The target is the NIF system FeS cluster assembly NifU N-terminal domain-containing protein.

Target sequence: MGEYTDKAKDHFMNPRNVGKVDDPDGMADVSSMACGDALKLTFRVDEHERIIDAKCEVAGCVSSIASASALTEIIKGLTIEEAMNITDRHIADYLGGLPPGKTHASAMSQEALEKAIEWYKKAFSL

Starting nanobody, numbered sequentially along the chain: QVQLVESGGGLVQPGGSLRLSCAASGFTFSDSFMTWVRQAPGKGPEWIAVISRDRPRDRTDSTKGRFTISRDNAKNTLYLQMTSLKPEDTALYYCAKHNSDDPNLIYRGPGTQVTVSS

Co-folded model of the target and the binder:
């Protein structure tokens, strides 16, 4: 834990937005065989396609828990179009960086976001 | 095996109202997003509205404010309440279920005919 920033430690110890969004507009379930992590992302949007609630369930390491927590905080208040531009680097930078060898965690969170947005578009856009 | 059976279509005068029903079986109804689609002669399909477990959304402006999608999850039934009907609403109306893994994949019923004519 000594290599994690204070913000990353806080998001690990006090993860934000844990759980499932009821009746979600977008959802994704991703896992990593490399480290055995799993992440379930759900979100809801308003009538302007702005993300008003986002939650994650994570089974994984410190970096995976912190990254999922950061992801949910970053995307709340964004439109779908704005959220499409969120990268793994944005997530890692929000936490003040991740230790060498732990960058897969922010990548997995970005993958979950991308898949959840794709799911939303398929369900609600023609 | 997914089964969807639409009913409630018929002949109605302009300005009239009609309620379509769709009886669903062969899947967990409350877990599925449901849609009404219509197809008029010589036109492509038009996606009217979608409903999640509990929340409806309009998908086309042509019926917005006149047609209301709803569902009764206890009765496994999807509804379309149509009001202020116009001759251009004449079409075959389909109930459709979205696939949970890929919402672009749909299962639909045979449809029910709505004819709006004076």
């Amino acid at each position: 834990m000594g290599e994690y920033t204070d913000k990353a430690k806080d998001h690990f110890m006090n993860p934000r937005n844990v759980g499932k969004v009821d009746d979600p507009d977008g959802m994704a379930d991703v896992s990593s065989m490399a480290c055995g992590d799993a992440l379930k992302l759900t979100f809801r949007v308003d009538e302007h396609e702005r993300i008003i609630d986002a939650k994650c369930e994570v089974a994984g390491c410190v970096s995976s828990i912190a990254s999922a927590s950061a992801l949910t905080e970053i995307i709340k208040g964004l439109t779908i179009e704005e959220a499409m531009n969120i990268t793994d680097r944005h997530i890692a930078d929000y936490l003040g960086g991740l230790p060498p060898g732990k960058t897969h965690a922010s990548a997995m969170s970005q993958e979950a976001l991308e898949k959840a947005i794709e799911w939303y578009k398929k369900a609600f856009s023609l | 095996q997914v089964q969807l059976v639409e009913s409630g279509g018929g002949l109605v005068q302009p300005g009239g109202s009609l309620r379509l029903s769709c009886a669903a079986s062969g899947f967990t109804f409350s877990d599925s997003f449901m849609t009404w689609v219509r197809q008029a002669p010589g036109k492509g399909p038009e996606w009217i509205a979608v409903i999640s477990r509990d929340r409806p959304r309009d998908r086309t402006d042509s019926t917005k404010g006149r047609f209301t999608i709803s569902r009764d999850n206890a009765k496994n039934t999807l509804y379309l309440q149509m009001t202020s009907l116009k001759p251009e609403d004449t079409a075959l109306y389909y109930c459709a279920k979205h696939n949970s893994d890929d919402p672009n994949l749909i299962y639909r019923g045979p449809g029910t005919q709505v004819t709006v004519s004076s």

All structures and binding outcomes described here were predicted by computer, not measured.

## Round 1: Position 101

The nanobody change Asp101→Ser was predicted to be harmless. Both the old and the new CDR3 residue only grazed the target's Trp119, so there was probably little to lose or gain. The starting design remained the current lead.

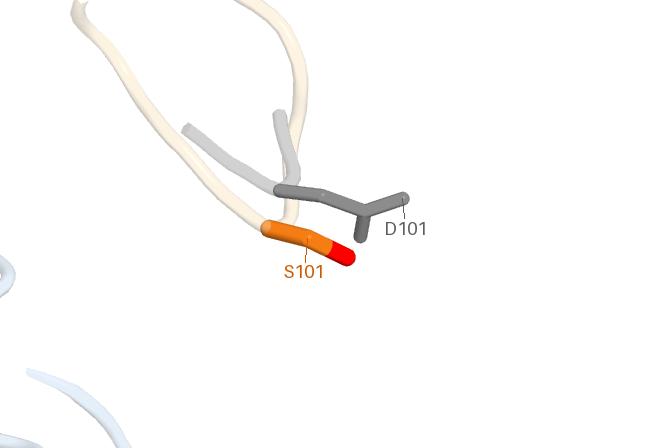
Asp101→Ser, with the old side chain gray and the new one orange; target residues, blue in other close-ups, are too distant to be drawn. The close-ups each come from a single predicted structure, whose polar contacts are dashed; the description keeps to bonds found in a majority of the models.

## Round 2: Position 57

Arg57→Trp, in CDR2, was predicted to be harmful and was dropped. Arginine had formed a salt bridge with the target's Asp25 while resting against its Phe124. Tryptophan offers a broad packing surface but no positive charge, which may explain why the variant could not be placed reliably on the target.

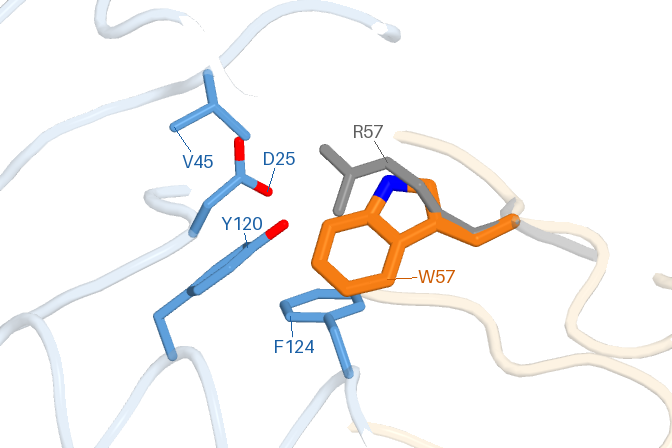
Arg57→Trp overlaid on the earlier pose, with target residues Asp25, Val45, Tyr120 and Phe124.

## Round 3: Positions 54 and 55

With Asp54→Glu/Arg55→Val, the modelled interaction got weaker, and the current lead stood. In CDR2, Asp54 had hydrogen-bonded through its backbone to the target's Asp23, while Arg55 had formed salt bridges with target residues Asp23 and Asp25. Valine cannot pair with these acids, a plausible cost, but the variant's binding geometry was uncertain and the changes were not separated.

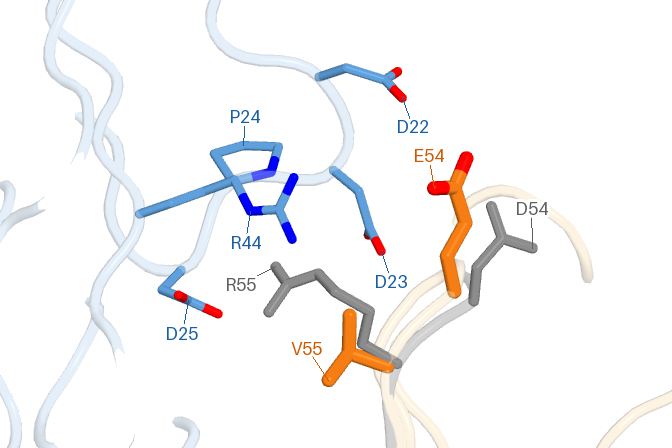
Asp54→Glu/Arg55→Val overlaid on the earlier pose, with target residues Asp22 to Asp25 and Arg44.

## Round 4: Position 59

Arg59→Lys was predicted to be tolerated, but brought no clear gain and was not kept. Arginine had leaned on the target's Leu126, whereas lysine hydrogen-bonded to the target backbone at Ala123. One long, positive side chain could apparently stand in for another at this CDR2 position.

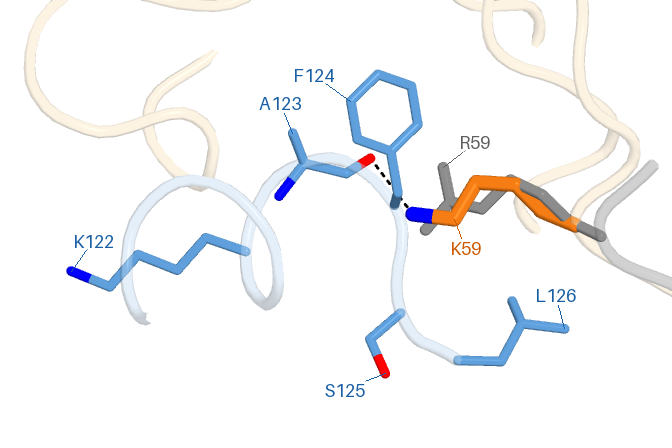
Arg59→Lys beside target residues Lys122 to Leu126.

## Round 5: Positions 98 and 100

The calculation disfavored His98→Ser/Ser100→Leu, and the pair was discarded. In CDR3, His98 had only brushed the target's Ala123, and the backbone of Ser100 had hydrogen-bonded to the target's Trp119. Shrinking one side chain and enlarging the other may have disturbed the loop, but no dependable model of the complex emerged to show it.

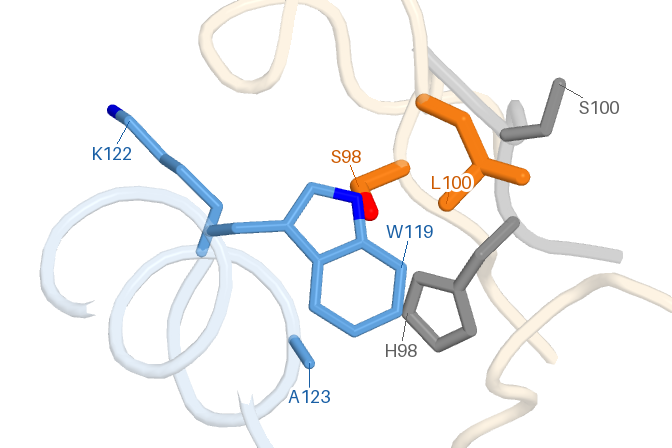
His98→Ser/Ser100→Leu with target residues Trp119, Lys122 and Ala123.

## Round 6: Position 57

Arg57→Phe weakened the modelled interaction, so arginine stayed. As with tryptophan, the variant's position on the target was unclear. Neither aromatic residue could replace arginine, suggesting that packing against the target's Phe124 is not enough without the salt bridge to its Asp25.

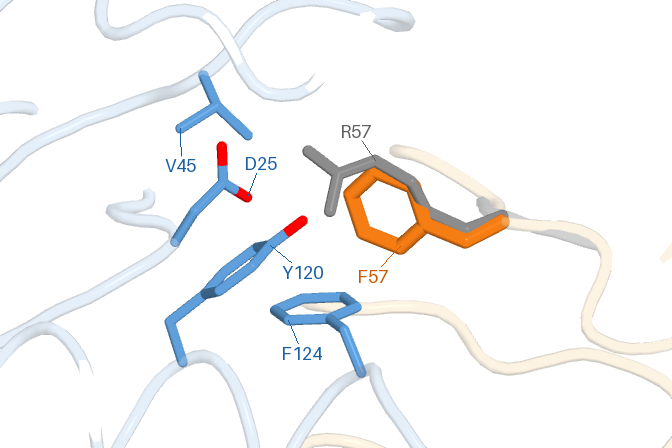
Arg57→Phe overlaid on the earlier pose, with target residues Asp25, Val45, Tyr120 and Phe124.

## Round 7: Positions 54 and 98

Asp54→Glu/His98→Leu was predicted to be highly advantageous, and this variant became the current lead. Leu98 packed against the target's Ala123, which histidine had hardly reached. Glu54 kept the backbone hydrogen bond to the target's Asp23, although its negative charge now lay near both that residue and the neighboring Asp22. Meanwhile, the binder's Phe33 traded contact with Ala123 for contact with Met27 on the target.

A better hydrophobic fit around Leu98 is a reasonable explanation, but neither change was tested alone.

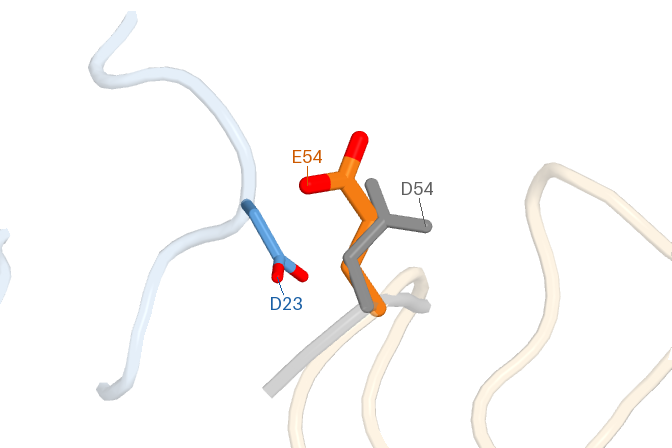
Asp54→Glu beside the target's Asp23.

## Round 8: Positions 59 and 102

The modelled interaction got much weaker with Arg59→Val/Asp102→Tyr, which was rejected. In the current lead, Arg59 hydrogen-bonded to the target backbone at Lys122, Ala123 and Ser125 and lay against Phe124. The binder's Asp102 formed a salt bridge with the target's Lys122. Valine's side chain cannot hydrogen-bond and tyrosine is uncharged, so either loss could explain why no convincing binding arrangement was found.

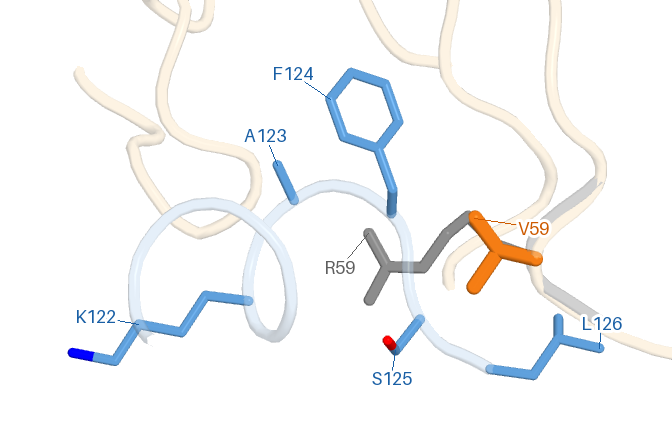
Arg59→Val overlaid on the earlier pose, with target residues Lys122 to Leu126.

## Round 9: Positions 33 and 55

Phe33→Ile/Arg55→His was predicted to be very damaging and was not carried forward. Phe33, in CDR1, had nestled against the target's Met27, Trp119 and Phe124, and isoleucine lacks its flat ring. Histidine, shorter than arginine and mostly neutral, is a poorer partner for the target's Asp23 and Asp25. Both changes may have hurt, though the new contacts could not be established.

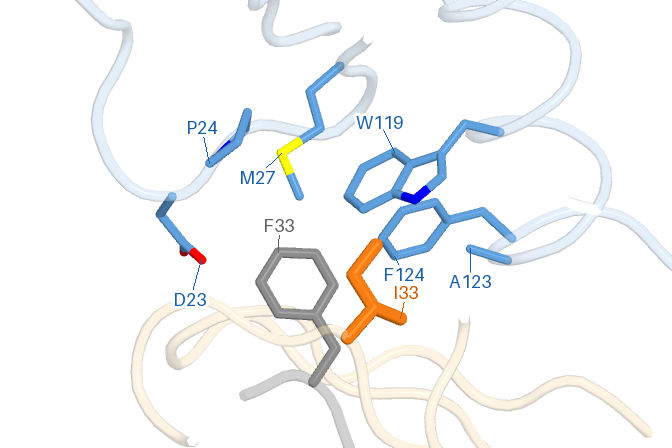
Phe33→Ile among target residues including Met27, Trp119 and Phe124.

## Round 10: Position 33

Phe33→Tyr made the modelled interaction much stronger and joined the current lead. The ring still packed against the target's Met27, Trp119 and Phe124, while the residue gained hydrogen bonds to the target's Asp23 and the backbone of its Pro24. Tyrosine differs from phenylalanine only by a hydroxyl, which seems well suited to this border between hydrophobic and polar surfaces.

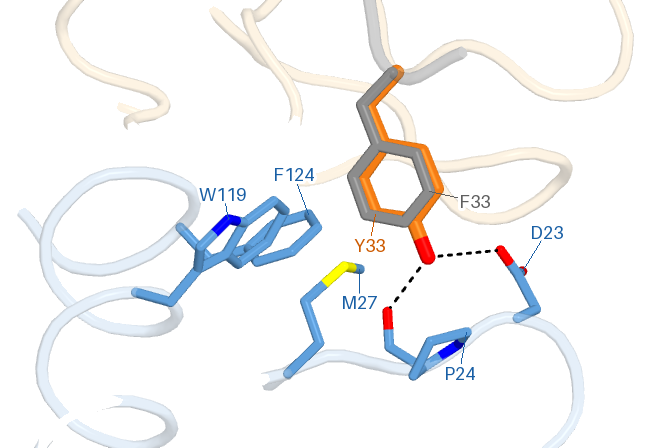
Phe33→Tyr with target residues Asp23, Pro24, Met27, Trp119 and Phe124.

## Round 11: Position 55

Arg55→Glu was strongly disfavored by the calculation and was set aside. Arginine had sat close to the target's similarly charged Arg44, and glutamate formed a salt bridge with that residue. However, the salt bridges to the target's Asp23 and Asp25 disappeared, along with a hydrogen bond to the Asp23 backbone. Matching the acids appears to matter much more than relieving repulsion from Arg44.

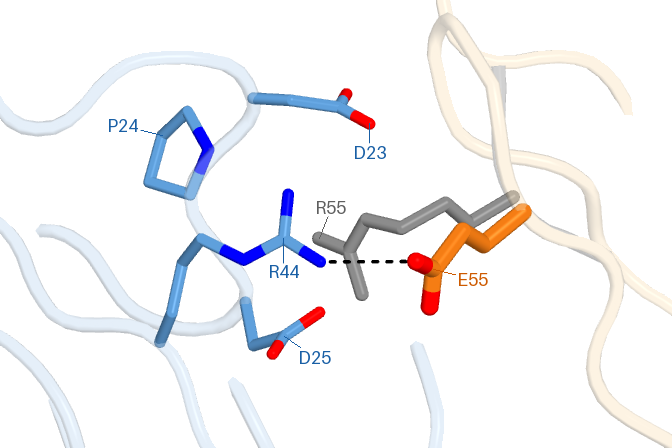
Arg55→Glu with target residues Asp23, Pro24, Asp25 and Arg44.

## Round 12: Positions 33 and 53

Tyr33→Met/Arg53→Lys was predicted to be very harmful, leaving the current lead in place. Methionine has neither the ring nor the hydroxyl with which Tyr33 had engaged the target. In CDR2, Arg53 had paired with the target's Asp22 and packed against its Asp23; lysine retains the charge but has a different shape. With no trustworthy placement of the variant, the cost could not be assigned to either change.

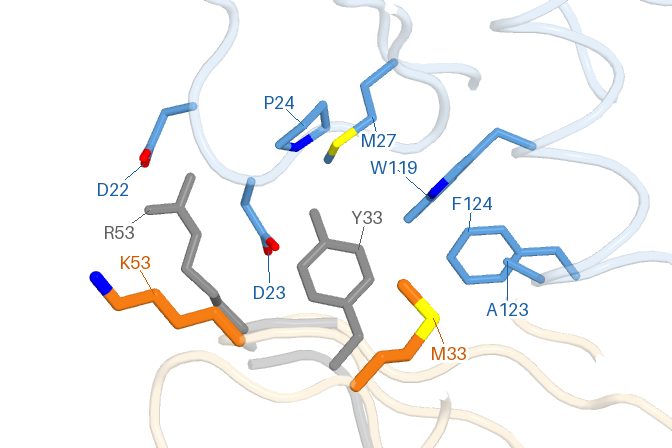
Tyr33→Met/Arg53→Lys with target residues including Asp22, Asp23, Trp119 and Phe124.

## Round 13: Positions 104 and 105

Asn104→Ser/Leu105→Lys was predicted to be helpful, and both CDR3 changes entered the current lead. Ser104 rested against the target's Lys122, as asparagine had, and neither residue at position 105 touched the target consistently. The contacts do not explain this gain.

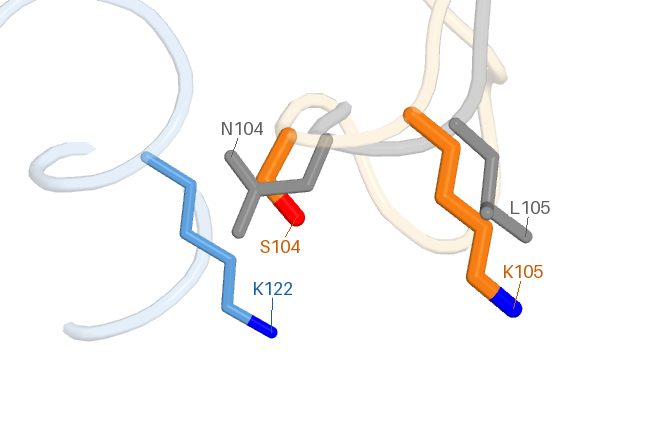
Asn104→Ser/Leu105→Lys with the target's Lys122.

## Round 14: Position 33

With Tyr33→Asn, the modelled interaction became far weaker, so tyrosine was retained. In the current lead, Tyr33 packed against the target's Trp119 and Phe124 and hydrogen-bonded to its backbone at Pro24. The variant had no well-defined binding mode. Asparagine can form hydrogen bonds, but is probably too short and polar to fill the ring's place.

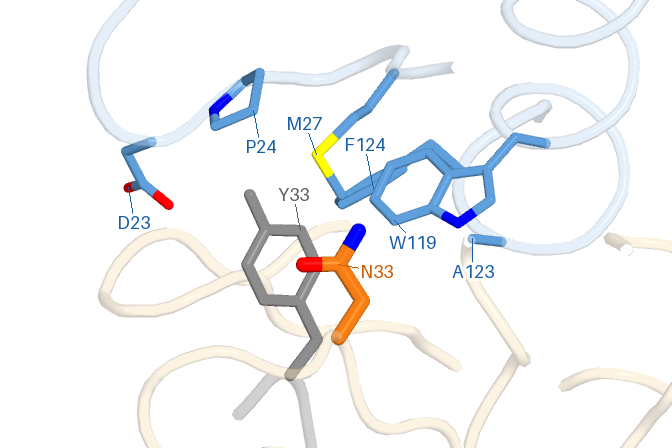
Tyr33→Asn among target residues including Pro24, Trp119 and Phe124.

## Round 15: Position 54

Glu54→Lys was predicted to be harmless, with no clear benefit, and glutamate stayed. Lysine replaced the close approach of negative charges with a salt bridge to the target's Asp22. It also packed against the target's Asp23 and preserved the backbone hydrogen bond to it. Aspartate, glutamate and lysine all made that bond, suggesting that the backbone matters more here than the charge.

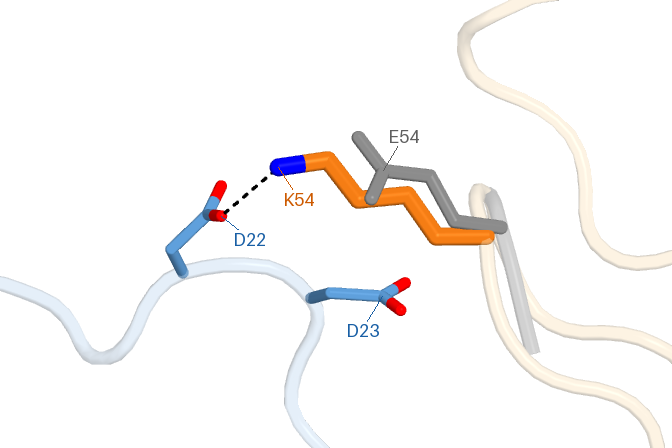
Glu54→Lys beside target residues Asp22 and Asp23.

## Round 16: Position 103

The calculation strongly disfavored Pro103→Leu, and it was dropped. Proline had fitted against Trp119, Lys122 and Ala123 on a target helix, but of these leucine retained only Trp119. The binder's Asp102 and Ser104 also lost their hold on Lys122. New contacts from Tyr33 to the target's Met27 and from Arg59 to its Lys122 backbone did not compensate. Proline's rigid ring may shape CDR3 so that its neighbors can meet the helix.

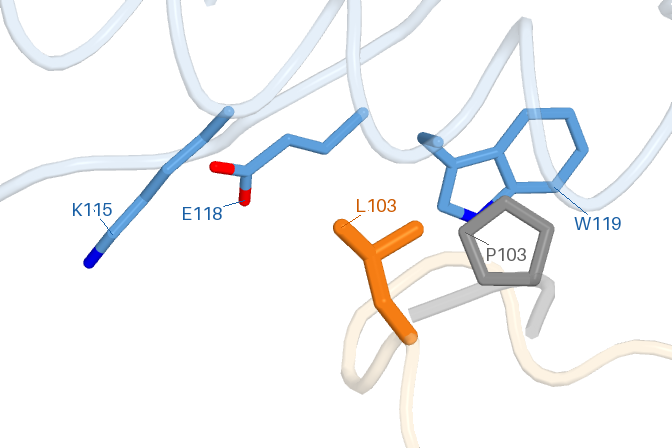
Pro103→Leu, with the old binder overlaid on the new pose, near target residues Lys115, Glu118 and Trp119.

## Round 17: Position 53

Arg53→Gly was predicted to be damaging and was not adopted. In the current lead, Arg53 no longer paired with the target's Asp22, but still packed against its Asp23. Glycine kept the backbone hydrogen bond to Asp23 and lost the packing. That loss, perhaps with a more flexible CDR2, apparently outweighed any relief from the binder's Glu54 no longer lying near Asp22.

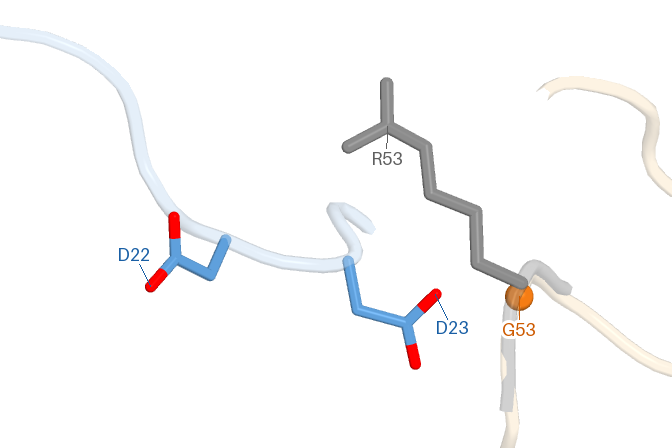
Arg53→Gly beside target residues Asp22 and Asp23.

## The resulting design

The best design overall came from round 13, and its predicted interaction was far stronger than that of the starting nanobody. It carried Phe33→Tyr/Asp54→Glu/His98→Leu/Asn104→Ser/Leu105→Lys.

Final sequence: QVQLVESGGGLVQPGGSLRLSCAASGFTFSDSYMTWVRQAPGKGPEWIAVISRERPRDRTDSTKGRFTISRDNAKNTLYLQMTSLKPEDTALYYCAKLNSDDPSKIYRGPGTQVTVSS

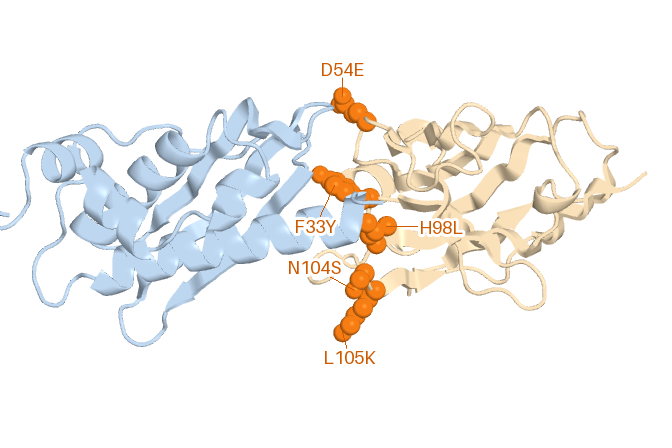
The final complex, with the target pale blue, the binder pale orange and side chains that differ from the start as orange spheres.

## What this target wants

The predictions favor a binder that engages both the target's acidic stretch, Asp22 to Asp25, and its helical surface of Trp119, Lys122, Ala123 and Phe124. Tyrosine at binder position 33 links them, with a ring for the helix and a hydroxyl for the backbone of the acidic stretch.

Facing the acids, the predictions favor arginines at binder positions 53, 55 and 57, where long, positive side chains can pack or form salt bridges. Position 54 accepts either charge. Position 59 appears to suit a long hydrogen-bond donor, arginine or lysine, that can reach the target backbone near the end of the helix.

Along the helix, the favored binder has a rigid Pro103, an acidic Asp102 opposite the target's Lys122, and a hydrophobic Leu98 against its Ala123, though only the proline was tested alone. Ser104 and Lys105 are favored as a pair, for reasons that remain unclear.

The calculations argue against removing the ring at binder position 33, glycine at 53, a negative charge at 55, aromatics at 57 and leucine at 103. They also caution against judging a change by a new salt bridge alone, since the contacts it displaces may be worth more.